The target is a tetratricopeptide repeat family protein from Bacillaceae.

Target sequence: MEKLDEPDVHFMLGMSYYQLGSLPHALSSLKRAVELNGDDVDARFQYGLCLAQLEQVDEALNEFRQVVEKDKNHADAFFNLGVAYAYKDQVQLALDSFNQALDIQPGHMLAANGKKTIENALK

Starting nanobody, numbered sequentially along its chain: EVQLVESGGGLVQTGDSLRLSCAASGSTSSIFYMAWFRQAPGKQRELVARVSNQGSTEYADFAKVRFTISRDTAKQTVYLQMSSLRPEDTAVYYCAVYSLLGTYWGQGTQVTVSS

Every structure and outcome here is a computer prediction, and none has been measured.

Q: Does Y33W+G102P make the nanobody a weaker predicted binder?

A: Yes, weaker than the starting design, which stays. The binder's Tyr33 in CDR1 rests against target Ala121, and its Gly102 in CDR3 grazes target Thr117. The variant cannot be placed reliably, so its contacts are unknown. Tryptophan's bulk or proline's rigid backbone could be responsible.

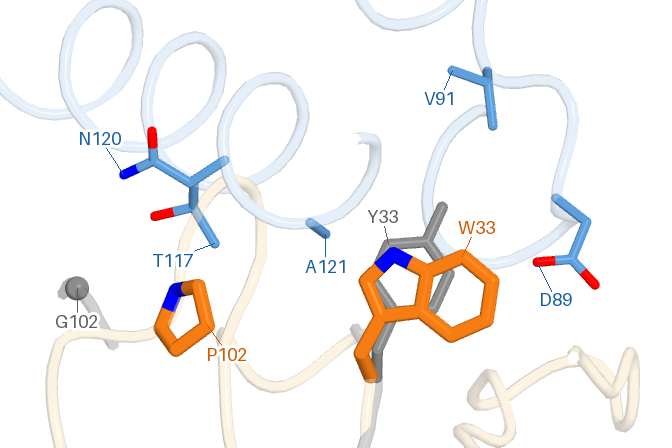
Y33W+G102P is overlaid on the earlier pose, with old side chains in gray, new ones in orange and target residues, including Thr117 and Ala121, in blue. The close-ups each come from a single predicted structure, whose polar contacts are dashed; the text follows the consensus of the predictions, so the two can differ.

Q: Is F32Y+N53F expected to bind more poorly than the best design so far when G102R joins it?

A: Yes, the predicted binding is poorer, and all three edits are dropped. Beforehand, the binder's Phe32 in CDR1 lies against target Ala86 and Ile118, its Asn53 in CDR2 against target Tyr87, and its Gly102 beside target Thr117. No dependable pose emerges afterward. A hydroxyl may be unwelcome on the nonpolar patch, but the two larger substitutions are suspects too.

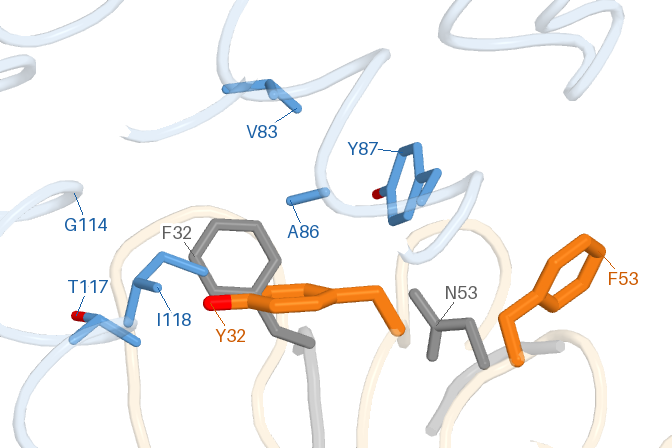
F32Y and N53F are shown with target Ala86, Tyr87 and Ile118.

Q: Does F32W+T103D push the predicted affinity up or down?

A: Up, and both edits are carried forward. The binder's Trp32 keeps the contacts with target Ala86 and Ile118 and extends to Phe98, Gly114 and Thr117, as suits a broad ring on a largely nonpolar surface. In CDR3, Thr103 has no lasting contact, whereas Asp103 brushes target Asn120. The binder's Asn53 also gains a hydrogen bond to the backbone of target Tyr87. Neither edit can claim the improvement alone.

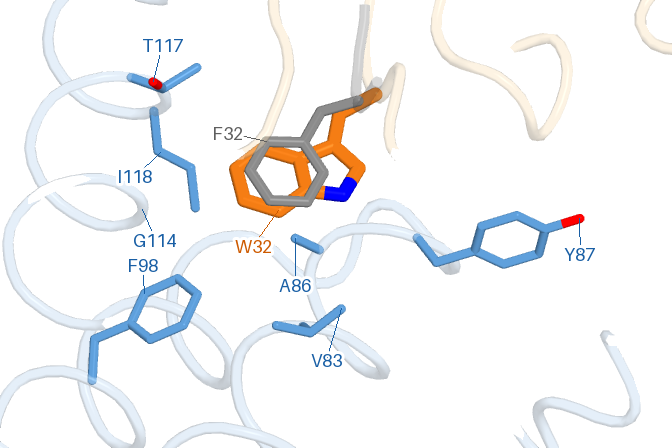
F32W is shown with target Ala86, Phe98, Gly114, Thr117 and Ile118.

Q: Any predicted binding benefit from S52G?

A: No benefit and no harm to speak of, so Ser52 stays for now. This CDR2 serine sits against target Asp89 and hydrogen-bonds to it, while glycine hardly reaches it. The binder's Tyr33 loses its bond to Asp89 too, but the backbone of binder Asn53, Gln54 and Gly55 forms new ones. The exchange appears to come out even.

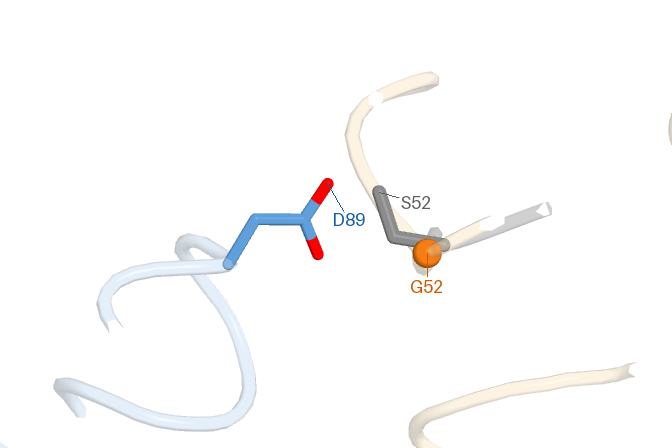
S52G is shown beside target Asp89.

Q: Would S52D+Y98T+G102S weaken the modelled binding?

A: Yes, greatly, and the variant is set aside without a credible pose. The edits put a negative charge where binder Ser52 bonds to the negative target Asp89, remove the CDR3 ring of Tyr98 from target Asn120 and Ala121, and add a side chain near target Thr117. Charge repulsion and lost packing are both plausible causes.

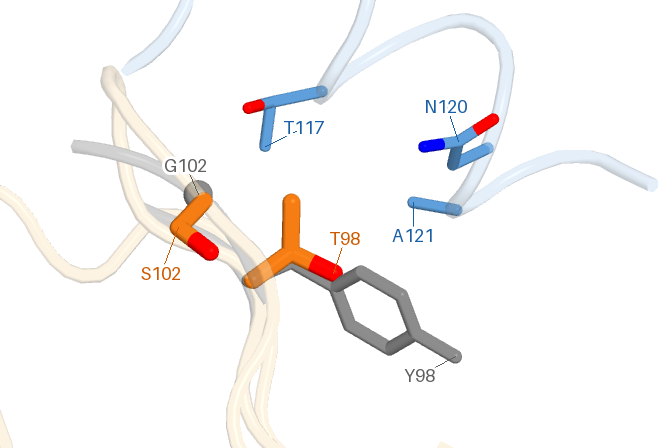
Y98T and G102S are overlaid on the earlier pose near target Thr117, Asn120 and Ala121.

Q: Is the Y33I+S52G+L100V variant a poorer predicted binder than the best design so far?

A: No, it is predicted to bind better, and all three edits are kept. The binder's Ile33 gives up tyrosine's hydrogen bond to target Asp89 and only skims Ala121. Gly52 likewise loses serine's bond to Asp89, while Val100 in CDR3 meets target Phe79 as leucine does. Elsewhere, binder Trp32 reaches target Val83, binder Arg50 reaches Leu122, and the backbone of binder Asn53 bonds to Asp89. Smaller side chains may let their neighbors settle closer.

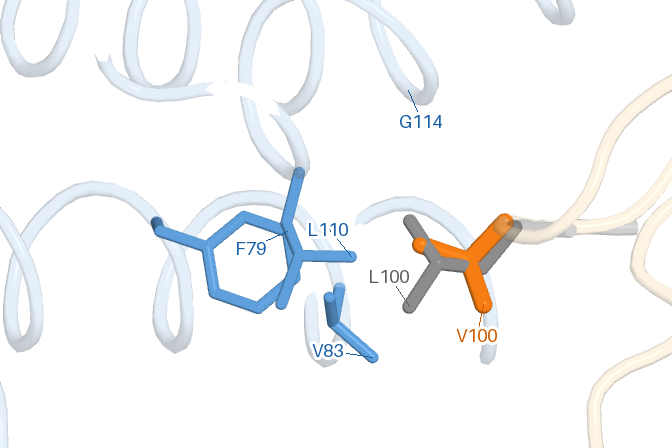
L100V is shown with target Phe79, Val83, Leu110 and Gly114.

Q: Which way does W32F move the expected affinity, up or down?

A: Neither, it seems, and Trp32 is retained. Phenylalanine holds on to target Ala86 and Ile118 but loses Val83, Phe98, Gly114 and Thr117, while binder Val100 picks up target Leu110. Either aromatic ring apparently serves here, so tryptophan's wider reach is not an advantage by itself.

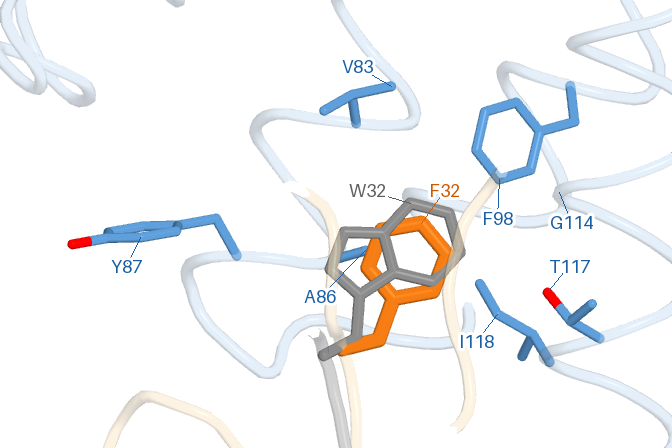
W32F is shown with target Val83, Ala86, Phe98 and Ile118.

Q: Does R50Y+G52N+Q54K bring any computed benefit?

A: None. It is a severe predicted liability and is discarded. In CDR2 of the best design so far, Arg50 hydrogen-bonds to the backbone of target Ala121 and leans on Leu122. The binder's Gln54 bonds to Asp89 and the Tyr87 backbone and lies along Lys88, while its Gly52 sits near Asp89. With no trustworthy pose for the variant, one can only suspect lost bonds, crowding or a lysine placed beside target Lys88.

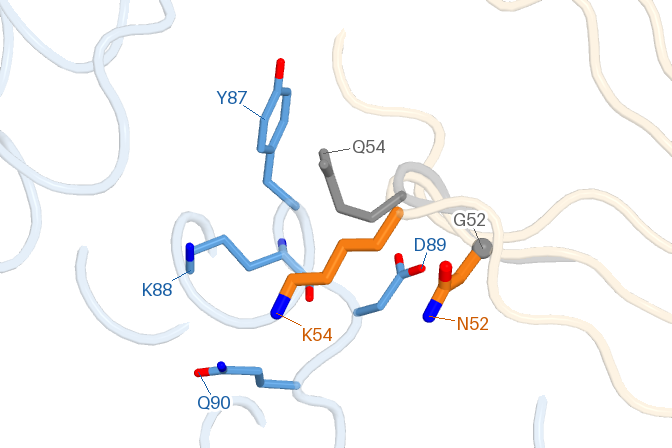
Q54K and G52N are overlaid on the earlier pose near target Tyr87, Lys88 and Asp89.

Q: Is the nanobody predicted to be a weaker binder with W32Y+I33V?

A: Yes, much weaker, so neither edit stays. The binder's Tyr32 gains hydrogen bonds to target Thr117 and the Ile118 backbone but loses tryptophan's contacts with Val83, Phe98 and Gly114. Its Val33 sits more firmly against target Ala121, its Arg50 adds contacts with Ala121 and Leu122, and its Tyr98 leaves Thr117. Since phenylalanine is tolerated at 32, the cost may lie in burying a hydroxyl, though Val33 cannot be cleared.

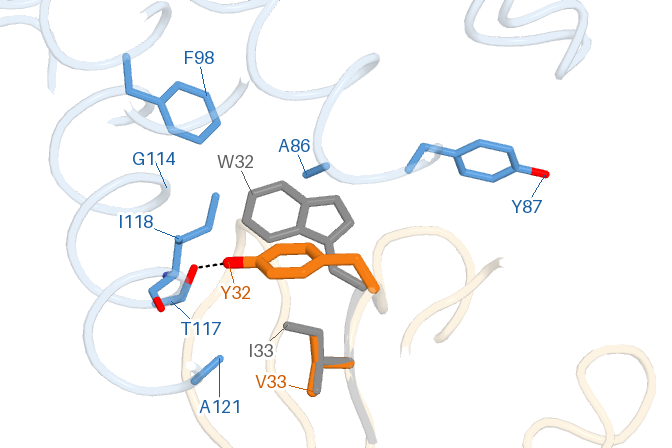
W32Y+I33V is shown with target Ala86, Thr117, Ile118 and Ala121.

Q: Does V100L give a poorer predicted binder than the best design so far?

A: No, a better one, and the binder's original Leu100 is restored. Both side chains contact target Phe79, so the contacts do not explain the gain, though the longer leucine may fill that nonpolar spot more snugly. This suggests that the earlier Y33I+S52G+L100V improvement comes despite the valine.

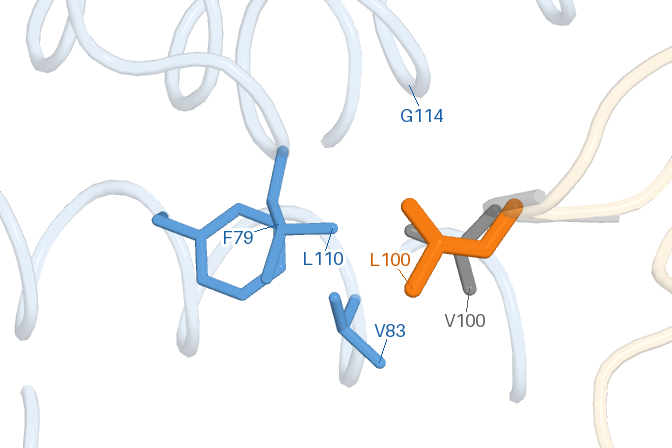
V100L is shown with target Phe79, Val83 and Leu110.

Q: Does the modelled affinity rise or fall with G52D+D103Y?

A: It falls steeply, and the edits are rejected. The binder's Asp103, which by now hydrogen-bonds to target Asn120, becomes a bulky ring, and an acid again replaces a small residue next to target Asp89. Either could do harm, and the pose is too uncertain to tell which.

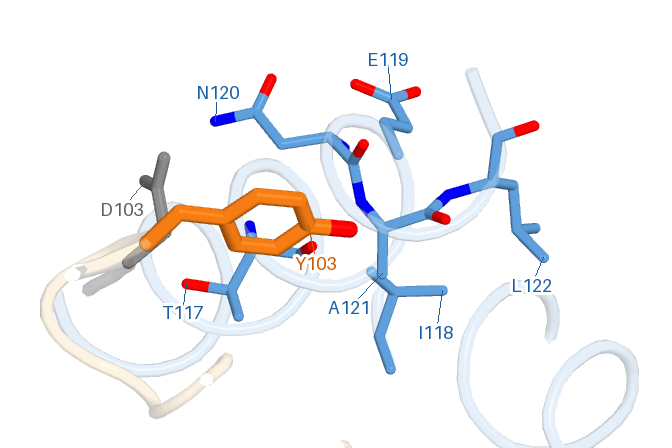
D103Y is overlaid on the earlier pose near target Thr117, Asn120 and Ala121.

Q: Is there a predicted gain from R50H+S56N?

A: No, a heavy loss, which leaves the best design so far unchanged. The binder's Ser56 in CDR2 bonds to target Asp89 through both backbone and side chain, and its Arg50 reaches target Ala121 and Leu122. The variant has no reliable placement. Histidine may be too short for that reach, or asparagine too large for serine's seat.

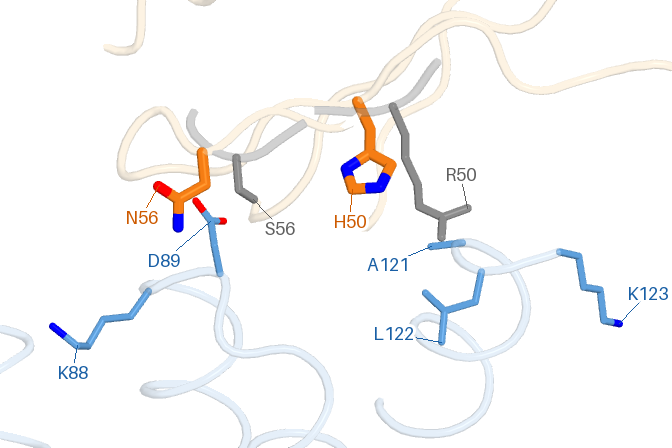
R50H+S56N is shown with target Asp89, Ala121 and Leu122.

Q: Might G52R+S99Y+L100N weaken the predicted binding?

A: Yes, drastically, and none of them is adopted. Large side chains replace binder Gly52, near target Asp89, and binder Ser99, whose backbone bonds to target Thr117. A polar amide replaces Leu100 against target Phe79. No convincing pose results, so an opposite charge near Asp89 does not rescue this combination.

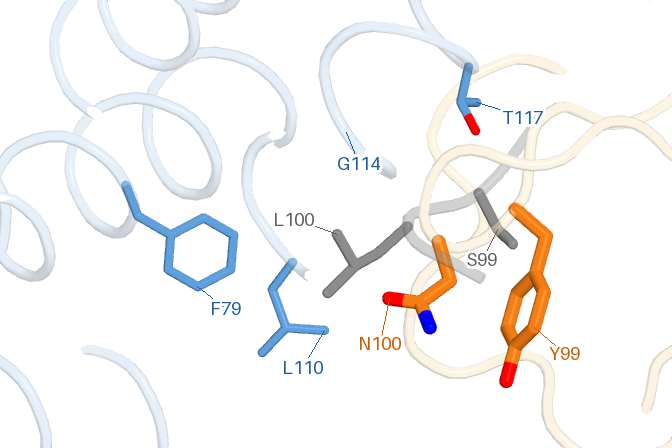
L100N and S99Y are overlaid on the earlier pose near target Phe79, Leu110 and Thr117.

Q: Is Y98F+G102K expected to bind more poorly than the best design so far?

A: Yes, far more poorly, and it is dropped. The binder's Phe98 covers target Thr117, Asn120 and Ala121 just as tyrosine does, and its Lys102 grazes Thr117 just as glycine does. The contacts leave the loss unexplained. The hydroxyl or glycine's flexibility may matter to the shape of CDR3.

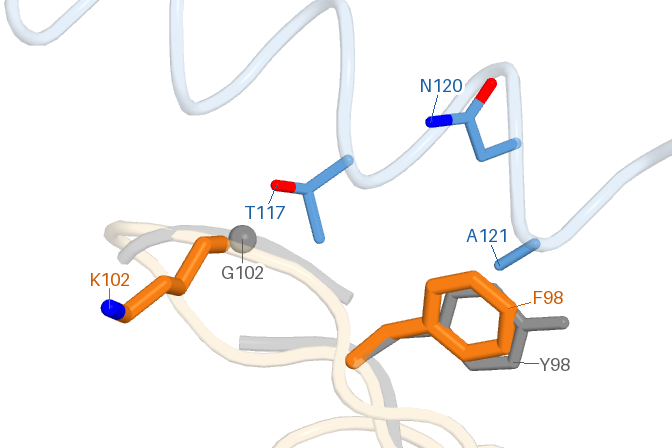
Y98F+G102K is shown with target Thr117, Asn120 and Ala121.

Q: Does S99N send the computed affinity up or down?

A: Up, and Asn99 is carried forward. It keeps serine's backbone hydrogen bond to target Thr117, and the backbone of binder Gly102 now bonds to Thr117 as well. Asparagine often stabilizes turns, so it may help by shaping CDR3.

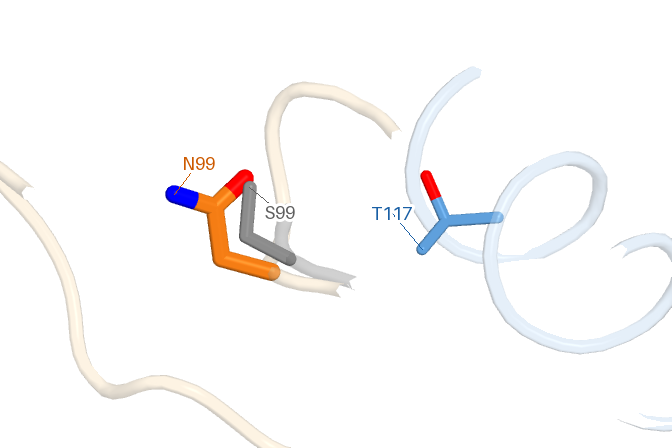
S99N is shown beside target Thr117.

Q: Any expected benefit from S30R+G55E+L101V?

A: None; it is a predicted liability and is not kept. In CDR1, binder Ser30 rests against target Tyr87, and Arg30 trades that contact for a salt bridge with target Glu55. The binder's own new Glu55 keeps glycine's backbone bond to target Asp89 but brings a like charge close. Its Val101 retains a faint contact with target Thr117 and loses leucine's with Asn113. The salt bridge apparently cannot offset the combined costs.

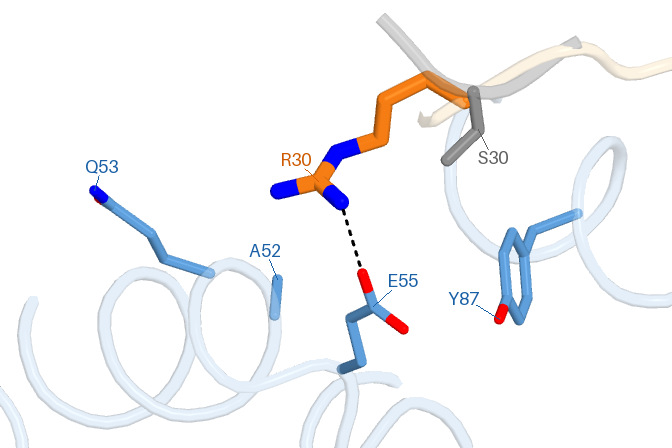
S30R is shown with target Glu55 and Tyr87.

Q: Does Y98T on its own make a weaker predicted binder?

A: Yes, far weaker, so Tyr98 remains. The binder's tyrosine spreads across target Thr117, Asn120 and Ala121, and with threonine no firm pose is found. A short, branched side chain probably cannot cover that stretch of helix.

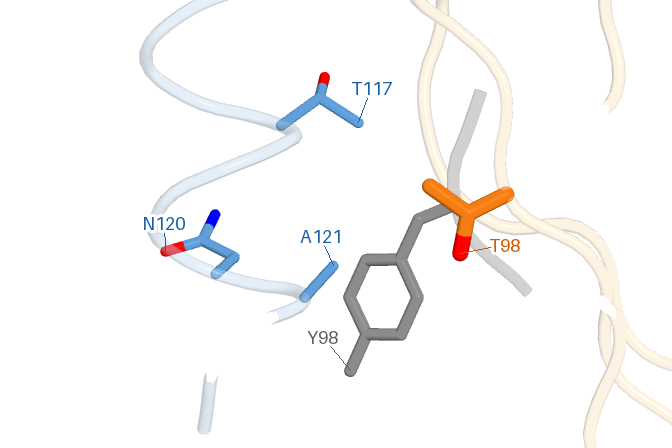
Y98T is shown with target Thr117, Asn120 and Ala121.

Q: Is W32V a poorer binder in the prediction than the best design so far?

A: Yes, by a wide margin, and Trp32 stays. Valine meets target Ala86 and Tyr87 but gives up the rest of tryptophan's patch, including Ile118. The binder's Leu100 shifts from target Phe79 to Val83 and Phe98, and its Ile33 settles against target Ala121. Because phenylalanine is tolerated, the site seems to need a large ring as well as nonpolar character.

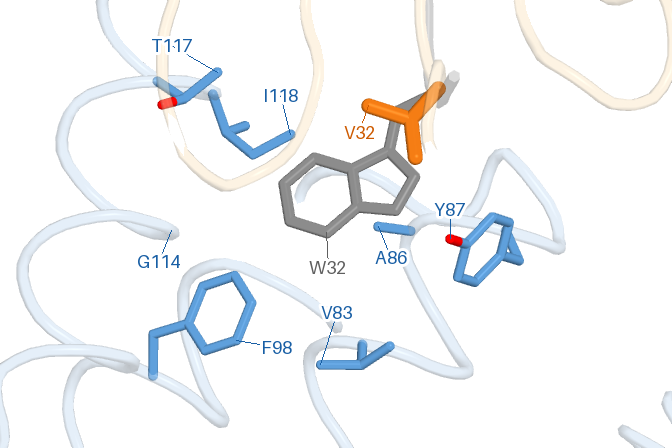
W32V is shown with target Val83, Ala86, Tyr87, Phe98 and Ile118.

Q: Does G52T raise or lower the predicted affinity?

A: It lowers it sharply, and Gly52 is kept. The binder's glycine makes only slight contact with target Asp89, yet threonine leaves no believable pose. Serine is tolerated in an earlier round, so the likely trouble is extra bulk where CDR2 wraps around Asp89.

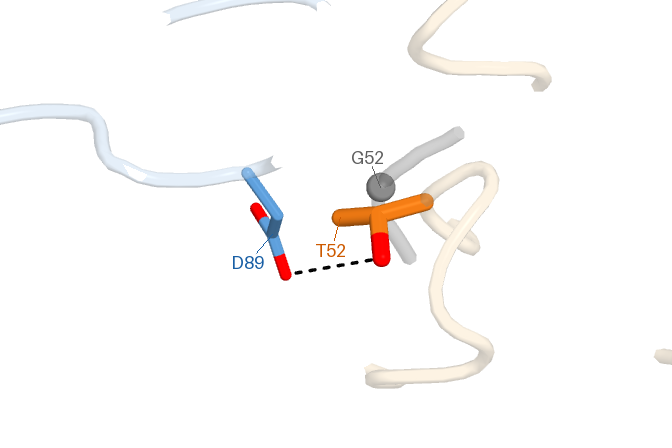
G52T is shown beside target Asp89.

Q: Which design is the best overall?

A: The one from the S99N round, which carries F32W+Y33I+S52G+S99N+T103D. It is predicted to bind far better than the starting design, and its interface is modelled with confidence.

Final sequence: EVQLVESGGGLVQTGDSLRLSCAASGSTSSIWIMAWFRQAPGKQRELVARVGNQGSTEYADFAKVRFTISRDTAKQTVYLQMSSLRPEDTAVYYCAVYNLLGDYWGQGTQVTVSS

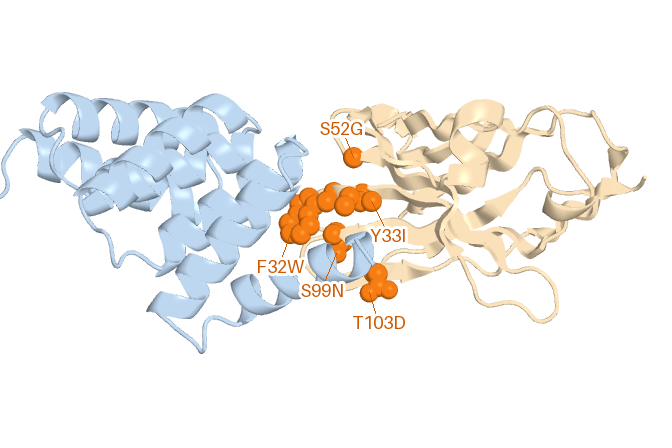
The final complex shows the target in pale blue, the binder in pale orange and the side chains that differ from the start as orange spheres.

Q: What does this target want from a binder?

A: The predictions favor nonpolar cover for its helices. That means tryptophan or phenylalanine at binder position 32 against target Ala86 and Ile118, leucine over valine at 100 against target Phe79, and tyrosine at 98 across target Thr117, Asn120 and Ala121.

They also favor backbone hydrogen bonds. Binder residues 53 to 56 surround target Asp89, with only glycine or serine tolerated at 52, while binder Asn99 and Gly102 hold target Thr117. The binder's Arg50 anchors to the backbone of target Ala121, and its Ile33 and Asp103 arrive in favorable combinations without being tested alone.

The clearest things to avoid are valine at 32, threonine at 98 and threonine at 52, each a large predicted loss by itself. Tyrosine at 32, acids near target Asp89 and replacements for binder Arg50 or Gly102 also fare badly, though only alongside other edits.